# Substitutions in a Minibinder Against a Parvularculaceae PAS Domain Protein

The binder covers a largely hydrophobic patch on a PAS domain-containing protein from Parvularculaceae. An aromatic-rich loop runs into a short strand there, with a more charged loop nearby. All structures and binding outcomes here are computed rather than measured.

Target: MKSDVLDNPGKAAERRITERRLTERVKNKWARIARGRLPSLREVEELNLGPDRPFCFAIDLRLSDIFPYFVYMGEEISRFSSAYPLGDPRREKTLLDAAMTKMDQAALNREPVEYSDIKKLDDGRRVAFRSILLPVSENGQDVSHIFGAAKGRML

Starting binder, 69 residues: QEIYISEEDQERISKLIKEDPEKAVKEMRKILGKEVSDRDLATELFKLPPSYELLQELQKALDKYIKSQ

Folding the sequences together gives this model.
């Protein structure tokens, strides 16, 4: 089933349940290079993600244990981060924060973690989003990075 | 409990991130108070940058601030 890449009127005709397809595509490409181990950041950076790459990001867990330190953020992820339930930061975290909820689980369990939710915006509209978090290791043992992908769709 | 930041303060800090991200971190700390954790400080700051380039500069400034305490 073909994924809907953007919440863009000109591309609405190709829309389907794209968030699941994005996360499945990225997870499967990661799994192919992992081959039962944890891939390195370089190996993940070399993946041919094509149109999925703007929806991806990378966090270096060794740079900070206080906050997620991004070392890569795709262009569409920037919009996802800012296109939140945006009116009142005191009420909700960003959609990117919601997408990253399971980061500790991915790192501790050394395995992919999928997450999805429906989030209500201040104006009553709903966003369905899906995300995948993928562990990455520079030494084959310790998870050093999280490589992720996420996409939201207005309902 | 959710942290509350007025629209006026959000706009002021957002502009400051572009001009002086180190000052933006200190000003956000003043708004939130001493009792708010560094993790929550980061969470509120990272809602504001409009681009990855500004986020990168903010990340550096925040890391420097936390290490200087």
């Amino acid at each position: 089933m073909k994924s809907d890449v953007l919440d863009n009127p000109g591309k609405a005709a190709e829309r389907r349940i794209t968030e699941r397809r994005l996360t499945e595509r990225v997870k499967n490409k990661w799994a192919r290079i992992a081959r039962g181990r944890l891939p390195s950041l370089r190996e993940v950076e070399e993946l041919n993600l094509g149109p999925d790459r703007p929806f991806c990001f990378a966090i270096d867990l060794r740079l900070s244990d206080i906050f997620p330190y991004f070392v890569y953020m795709g262009e569409e992820i920037s919009r996802f981060s800012s296109a939140y339930p945006l009116g009142d930061p005191r009420r909700e975290k960003t959609l990117l924060d919601a997408a990253m909820t399971k980061m500790d689980q991915a790192a501790l369990n050394r395995e992919p973690v999928e997450y999805s939710d429906i989030k209500k915006l201040d104006d009553g509209r709903r966003v369905a989003f899906r995300s995948i978090l993928l562990p990455v290791s520079e030494n084959g043992q310790d998870v050093s990075h999280i490589f992720g992908a996420a996409k939201g769709r207005m309902l | 409990q959710e942290i509350y930041i007025s629209e006026e303060d959000q706009e002021r800090i957002s502009k400051l991130i572009k001009e002086d991200p180190e000052k933006a971190v200190k000003e956000m700390r003043k708004i939130l108070g001493k009792e708010v954790s560094d993790r929550d400080l980061a969470t509120e700051l990272f809602k504001l940058p409009p681009s990855y380039e500004l986020l990168q500069e903010l990340q550096k400034a925040l890391d420097k601030y936390i290490k200087s305490q």

The binder's third and fourth helices supply most of the contacts. Substitutions always refer to the binder, and each mutant is built from and compared with the running best, initially the starting design.

## E2K+R39K

E2, in the N-terminal loop, rests against target R91, while R39 in helix 3 grazes target D65 and I66. E2K+R39K makes predicted binding weaker. The binder shifts, K2 finds no steady partner, and K39 only brushes target I66. A positive charge may be unwelcome beside R91, though the two effects cannot be separated.

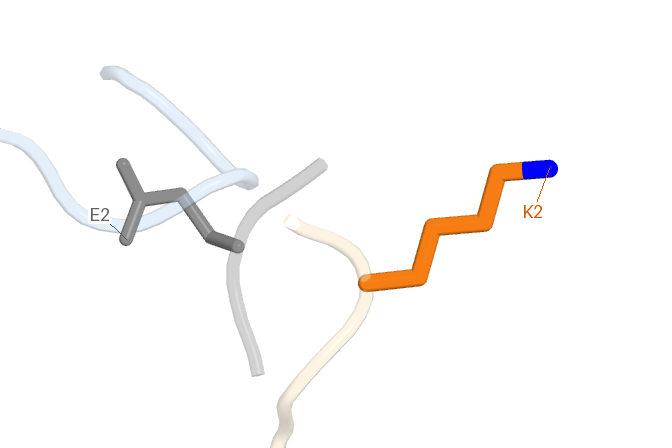
E2K, with the old binder overlaid on the new pose, the old side chain gray and the new orange; target residues, blue in these close-ups, are too distant to appear. Only one of the repeated predictions is pictured each time, with dashes for its possible hydrogen bonds; the text follows the consensus of the predictions, so the two can differ.

## E7H+L55M

E7 in helix 1 has no steady partner, whereas L55 in helix 4 lies against target F70 and M73. This mutant is predicted to perform far worse than the running best, and its placement is uncertain. Flexible methionine may fit the patch less firmly than leucine.

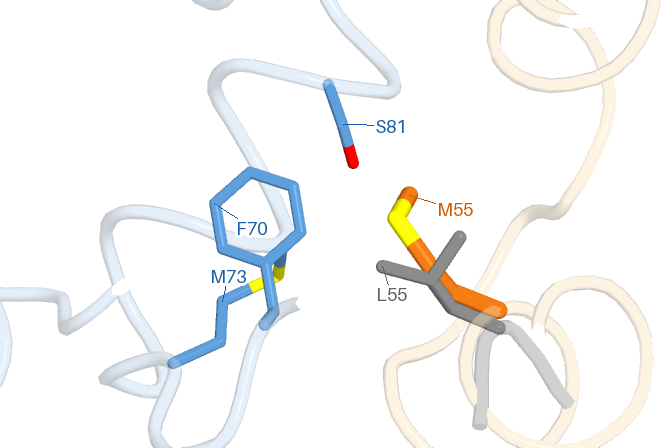
L55M with target F70, M73 and S81.

## E2P+Y52L

E2 touches target R91. Y52, early in helix 4, hydrogen-bonds to the backbone of target V71 and Y72 and leans on Y72 and M73. Owing to E2P+Y52L, the modelled complex weakens, with no reliable arrangement emerging. Leucine's side chain cannot hydrogen-bond, which may matter beside exposed backbone.

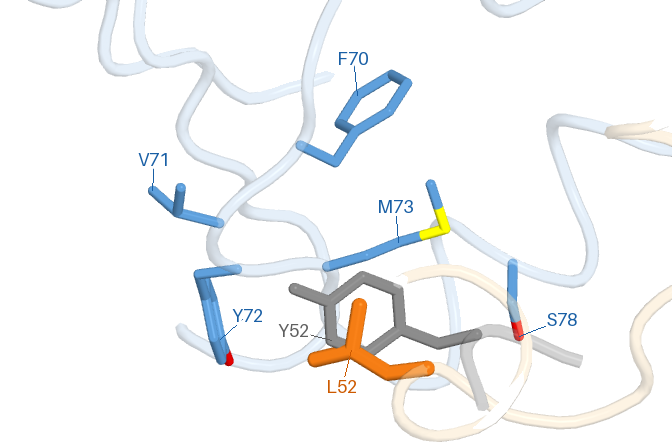
Y52L with target F70, V71, Y72, M73 and S78.

## E2R+D38E+F46V+Q59M

E2 meets target R91, and in helix 3, D38 grazes target I66 while F46 contacts F67. Q59 in helix 4 lies against target F67, Y69 and F70, hydrogen-bonding to the F70 backbone. These substitutions make predicted binding much weaker and leave the position unresolved. Losing both an aromatic ring and a hydrogen-bonding amide is a plausible cause.

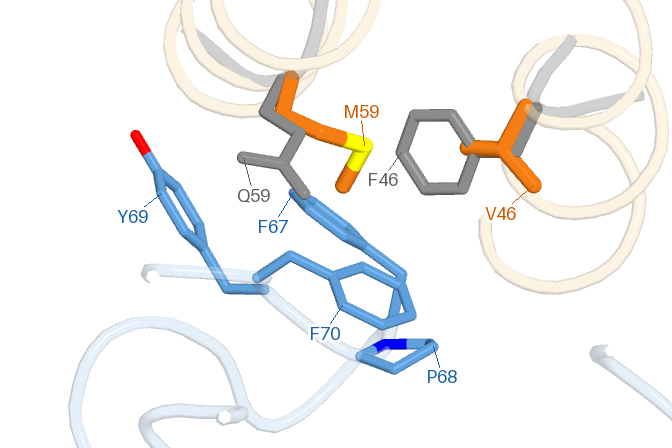
Q59M and F46V overlaid on the earlier pose, with target F67, P68, Y69 and F70.

## D38E+Y52P

D38 skims target I66, and Y52 bonds to the target's strand. The mutant performs far worse than the running best in the prediction and cannot be placed reliably. Proline offers no side-chain hydrogen bond and may alter the start of helix 4.

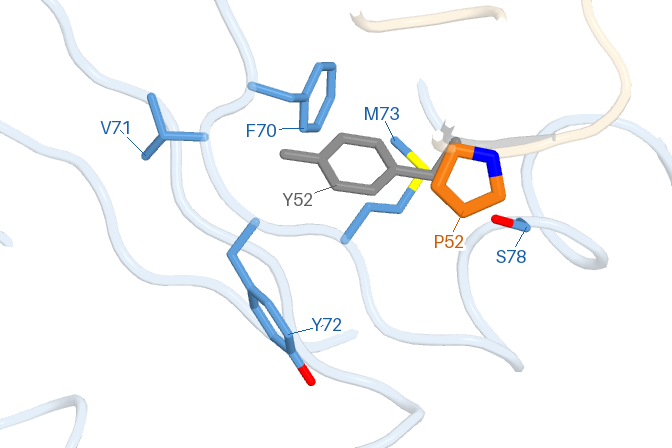
Y52P overlaid on the earlier pose, with target F70, V71, Y72, M73 and S78.

## T43Y+Q59V

T43 in helix 3 lightly touches target K93 and D97, while Q59 bonds to the target's F70 backbone. Owing to this pair, the computed complex weakens greatly and its geometry becomes doubtful. Valine lacks glutamine's reach and polarity, and tyrosine may crowd the interface.

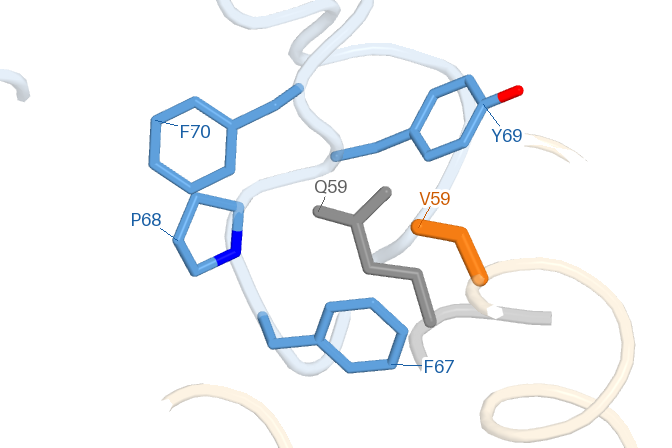
Q59V with target F67, P68, Y69 and F70.

## E2Y+D38I

E2 contacts target R91, and D38 just reaches target I66. E2Y+D38I makes predicted binding much weaker, leaving no trustworthy pose. Both substitutions remove a negative charge, but such sparse contacts do not explain so large a loss.

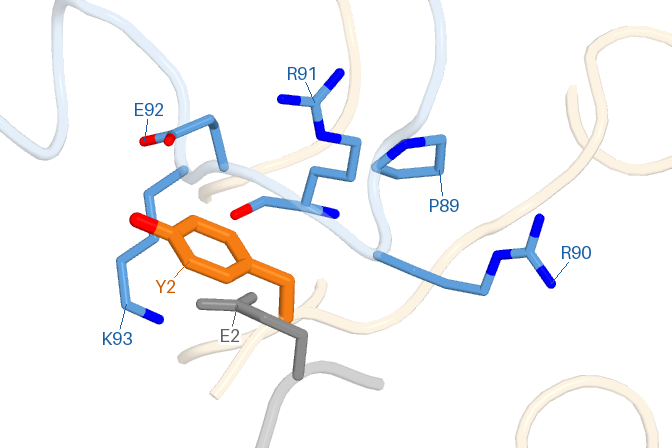
E2Y overlaid on the earlier pose, with target P89, R90, R91, E92 and K93.

## I5V+Q59E+L62F+I66R

I5, in the N-terminal loop, has no steady partner. Along helix 4, Q59, L62 and I66 all meet target F67, and binder I66 also touches target I66. This mutant is predicted to perform far worse than the running best, with no dependable placement. Added charge and bulk probably disturb the hydrophobic fit, and glutamate cannot donate a hydrogen bond as glutamine can.

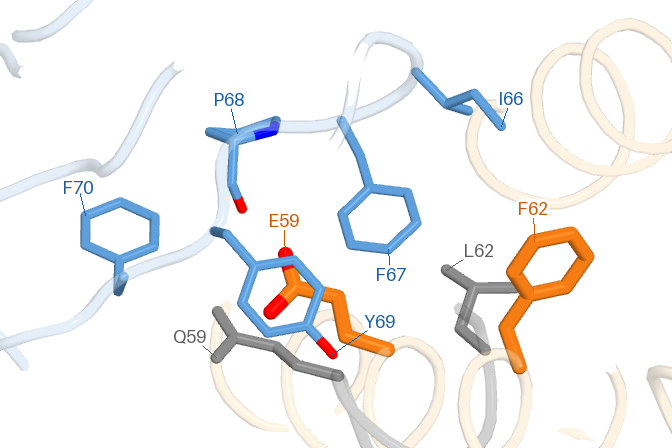
Q59E and L62F with target I66, F67, P68, Y69 and F70.

## L55F+Q56M

L55 rests on target F70 and M73, while neighbouring Q56 has no steady contact. Owing to L55F+Q56M, the modelled complex strengthens, and this mutant becomes the running best. F55 keeps both partners, and M56 reaches target V71. As the binder shifts, its D63 meets target Y69, and Y52 loses its bond to the target's Y72 backbone. Broader hydrophobic coverage probably accounts for the gain.

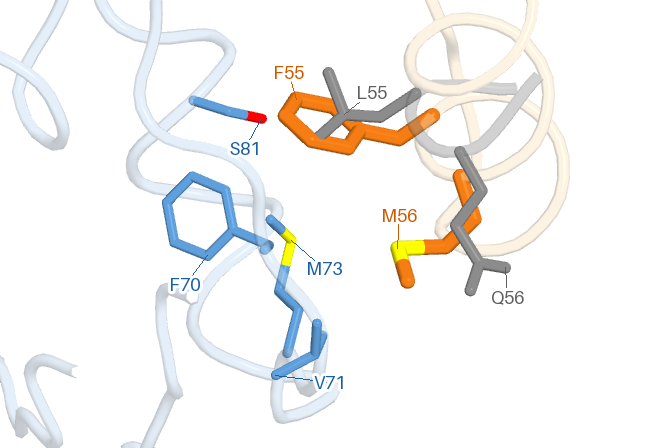
L55F and Q56M with target F70, V71, M73 and S81.

## A42L+K47R

In helix 3, A42 sits against target F67, and K47 now touches target Y84 and K93. A42L+K47R makes predicted binding much weaker and the pose uncertain. Both replacements are larger, and leucine may not fit where alanine approaches the ring so closely.

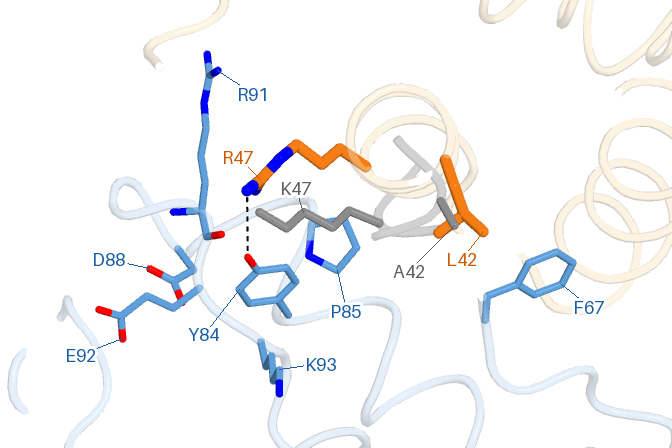
K47R and A42L with target F67, Y84, P85, D88, R91, E92 and K93.

## T43D+Y52Q

T43 now rests against target K93, and Y52 against target M73. This mutant is predicted to perform far better than the running best, and replaces it. Q52 keeps the M73 contact and hydrogen-bonds to its backbone, while D43 has no steady partner. The binder shifts, bringing R39 against target I66 and F67. A slimmer polar residue at 52 may let it settle more closely, although D43 could also contribute.

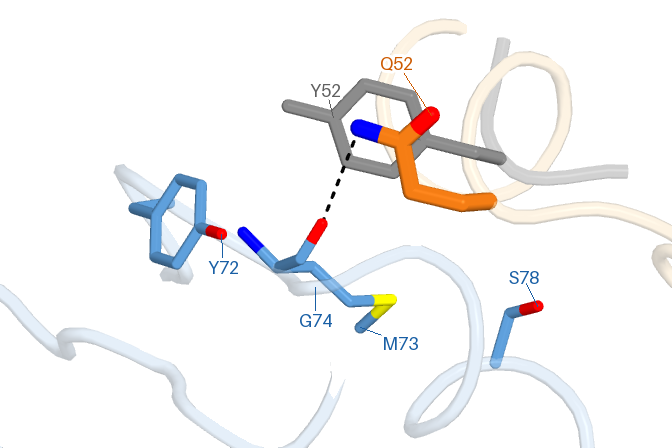
Y52Q with target Y72, M73, G74 and S78.

## Q52K+F55L

Q52 bonds to the target's M73 backbone, and F55 covers target F70, M73 and S81. Owing to Q52K+F55L, the modelled complex weakens greatly. K52 keeps the hydrogen bond and adds a salt bridge with target E75, but L55 only grazes the ring's former partners, and R39 loses target F67. The salt bridge apparently cannot repay the lost packing.

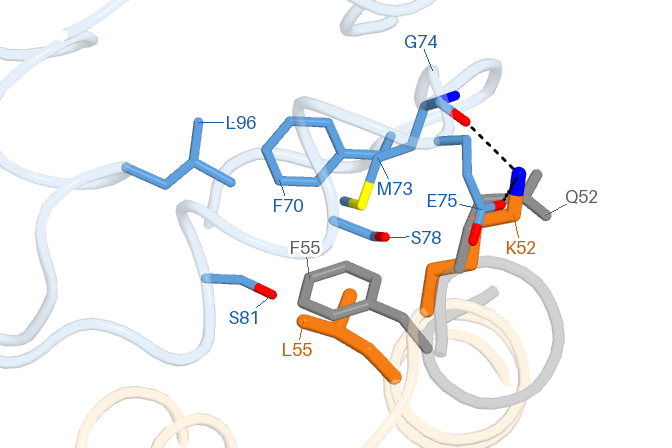
Q52K and F55L with target F70, M73, G74, E75, S78, S81 and L96.

## D38E+A42K+P49E+Q59K

D38 brushes target I66, A42 and Q59 adjoin target F67, and P49, in the loop before helix 4, has no steady partner. These substitutions make predicted binding much weaker, with no clear docking position. Long, charged lysines probably suit the aromatic patch poorly.

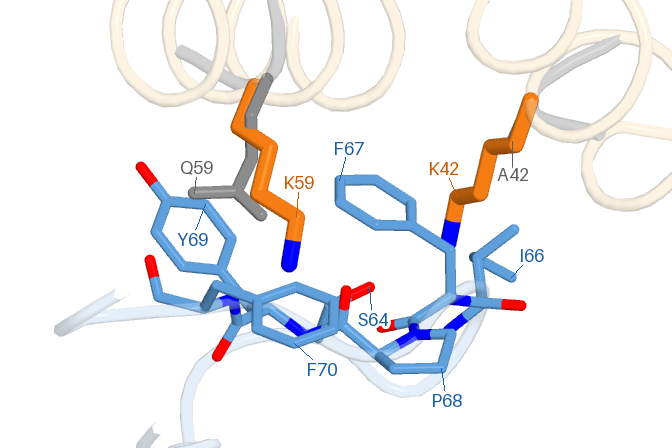
Q59K and A42K overlaid on the earlier pose, with target S64, I66, F67, P68, Y69 and F70.

## Q1E+E2K+R12K+Q52E

Q1, E2 and helix 1's R12 currently lack steady partners, while Q52 bonds to the target's M73 backbone. The mutant performs better than the running best in the prediction and is carried forward. E1 reaches target R90, while K2 and K12 remain unengaged. E52 touches target M73 and E75 and forms a backbone hydrogen bond with S78.

Elsewhere, binder D40 gains a salt bridge with target K93, F46 gains a backbone hydrogen bond with target S81, and K47 leaves target Y84. The new polar contacts probably help, but no single substitution can be credited.

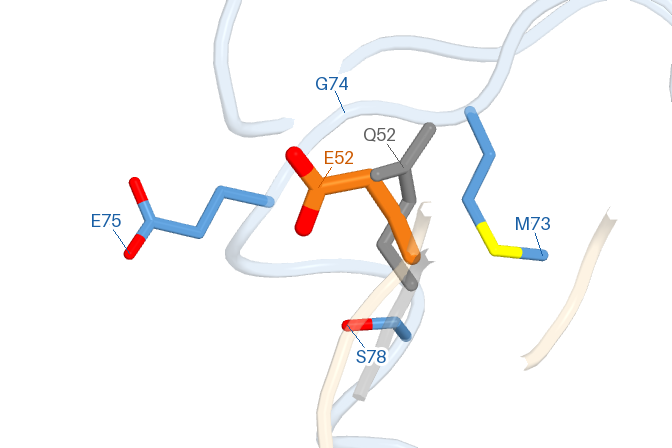
Q52E with target M73, G74, E75 and S78.

## R39K+E52Y

R39 lies against target I66 and F67, and E52 engages target M73, E75 and S78. Owing to R39K+E52Y, the computed complex weakens greatly. K39 merely skims target I66, and Y52 retains only M73. Binder F55 loses target L96, although K47 gains target K93 and M56 gains target F70. Lysine may cover the loop less well than arginine's flat guanidinium group, and tyrosine may be too bulky for this pose.

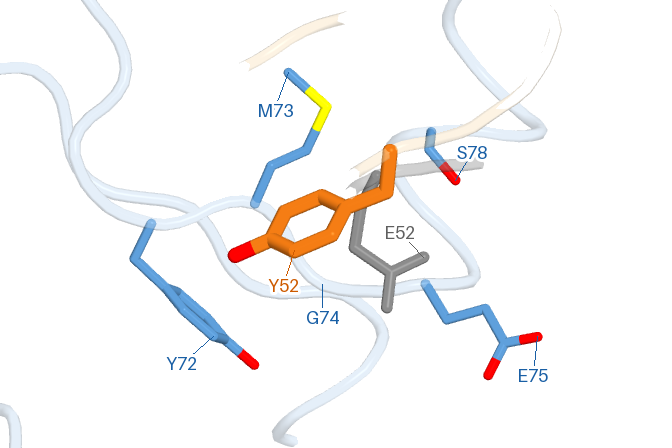
E52Y with target Y72, M73, G74, E75 and S78.

## K47Y+F55N+K60E+K67L

K47 touches target T94, and F55 covers target F70, M73 and L96. Farther along helix 4, K60 grazes target Y69, and K67 hydrogen-bonds to the target's L63 backbone. These substitutions make predicted binding much weaker and the placement unreliable. Small, polar asparagine probably cannot replace the ring, and leucine lacks lysine's hydrogen-bonding group.

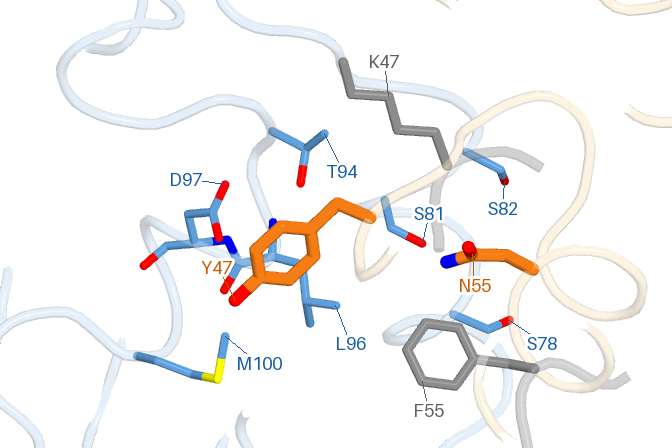
K47Y and F55N overlaid on the earlier pose, with target S78, S81, S82, T94, L96, D97 and M100.

## What the target wants

The best design overall carries Q1E+E2K+R12K+T43D+Y52E+L55F+Q56M. It is predicted to bind far better than the starting design, and its interface is modelled with confidence.

Final binder: EKIYISEEDQEKISKLIKEDPEKAVKEMRKILGKEVSDRDLADELFKLPPSEELFMELQKALDKYIKSQ

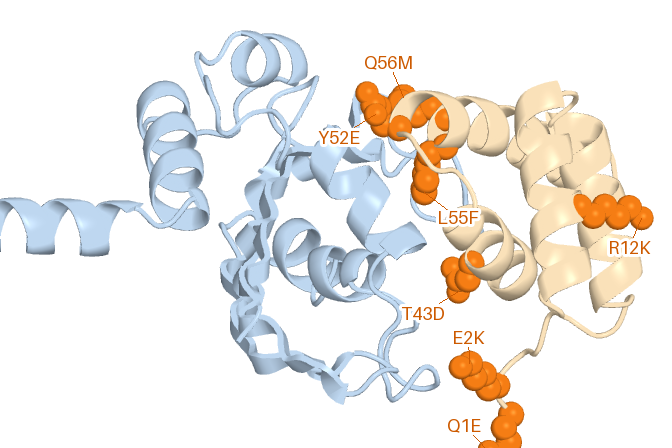
The final complex, with the target pale blue, the binder pale orange, and side chains that differ from the start as orange spheres.

Because every mutant combines substitutions, preferences at single positions remain inferences. The predictions favor close hydrophobic coverage: binder F55 over target F70, M73 and L96, M56 against target V71, and a small A42 together with F46, L62 and I66 around target F67. They also favor arginine at binder position 39, beside target I66 and F67, and glutamine at 59, bonding to the target's F70 backbone.

At the margins, the predictions favor a slim polar residue, glutamate or glutamine, at 52. Binder D40 and D43 both form salt bridges with target K93 in the final model, although D43 also lies near the like-charged target D97. They disfavor enlarging 42, shrinking the ring at 55, replacing Q59, crowding target F67 with new charges, and trading hydrophobic packing for a salt bridge.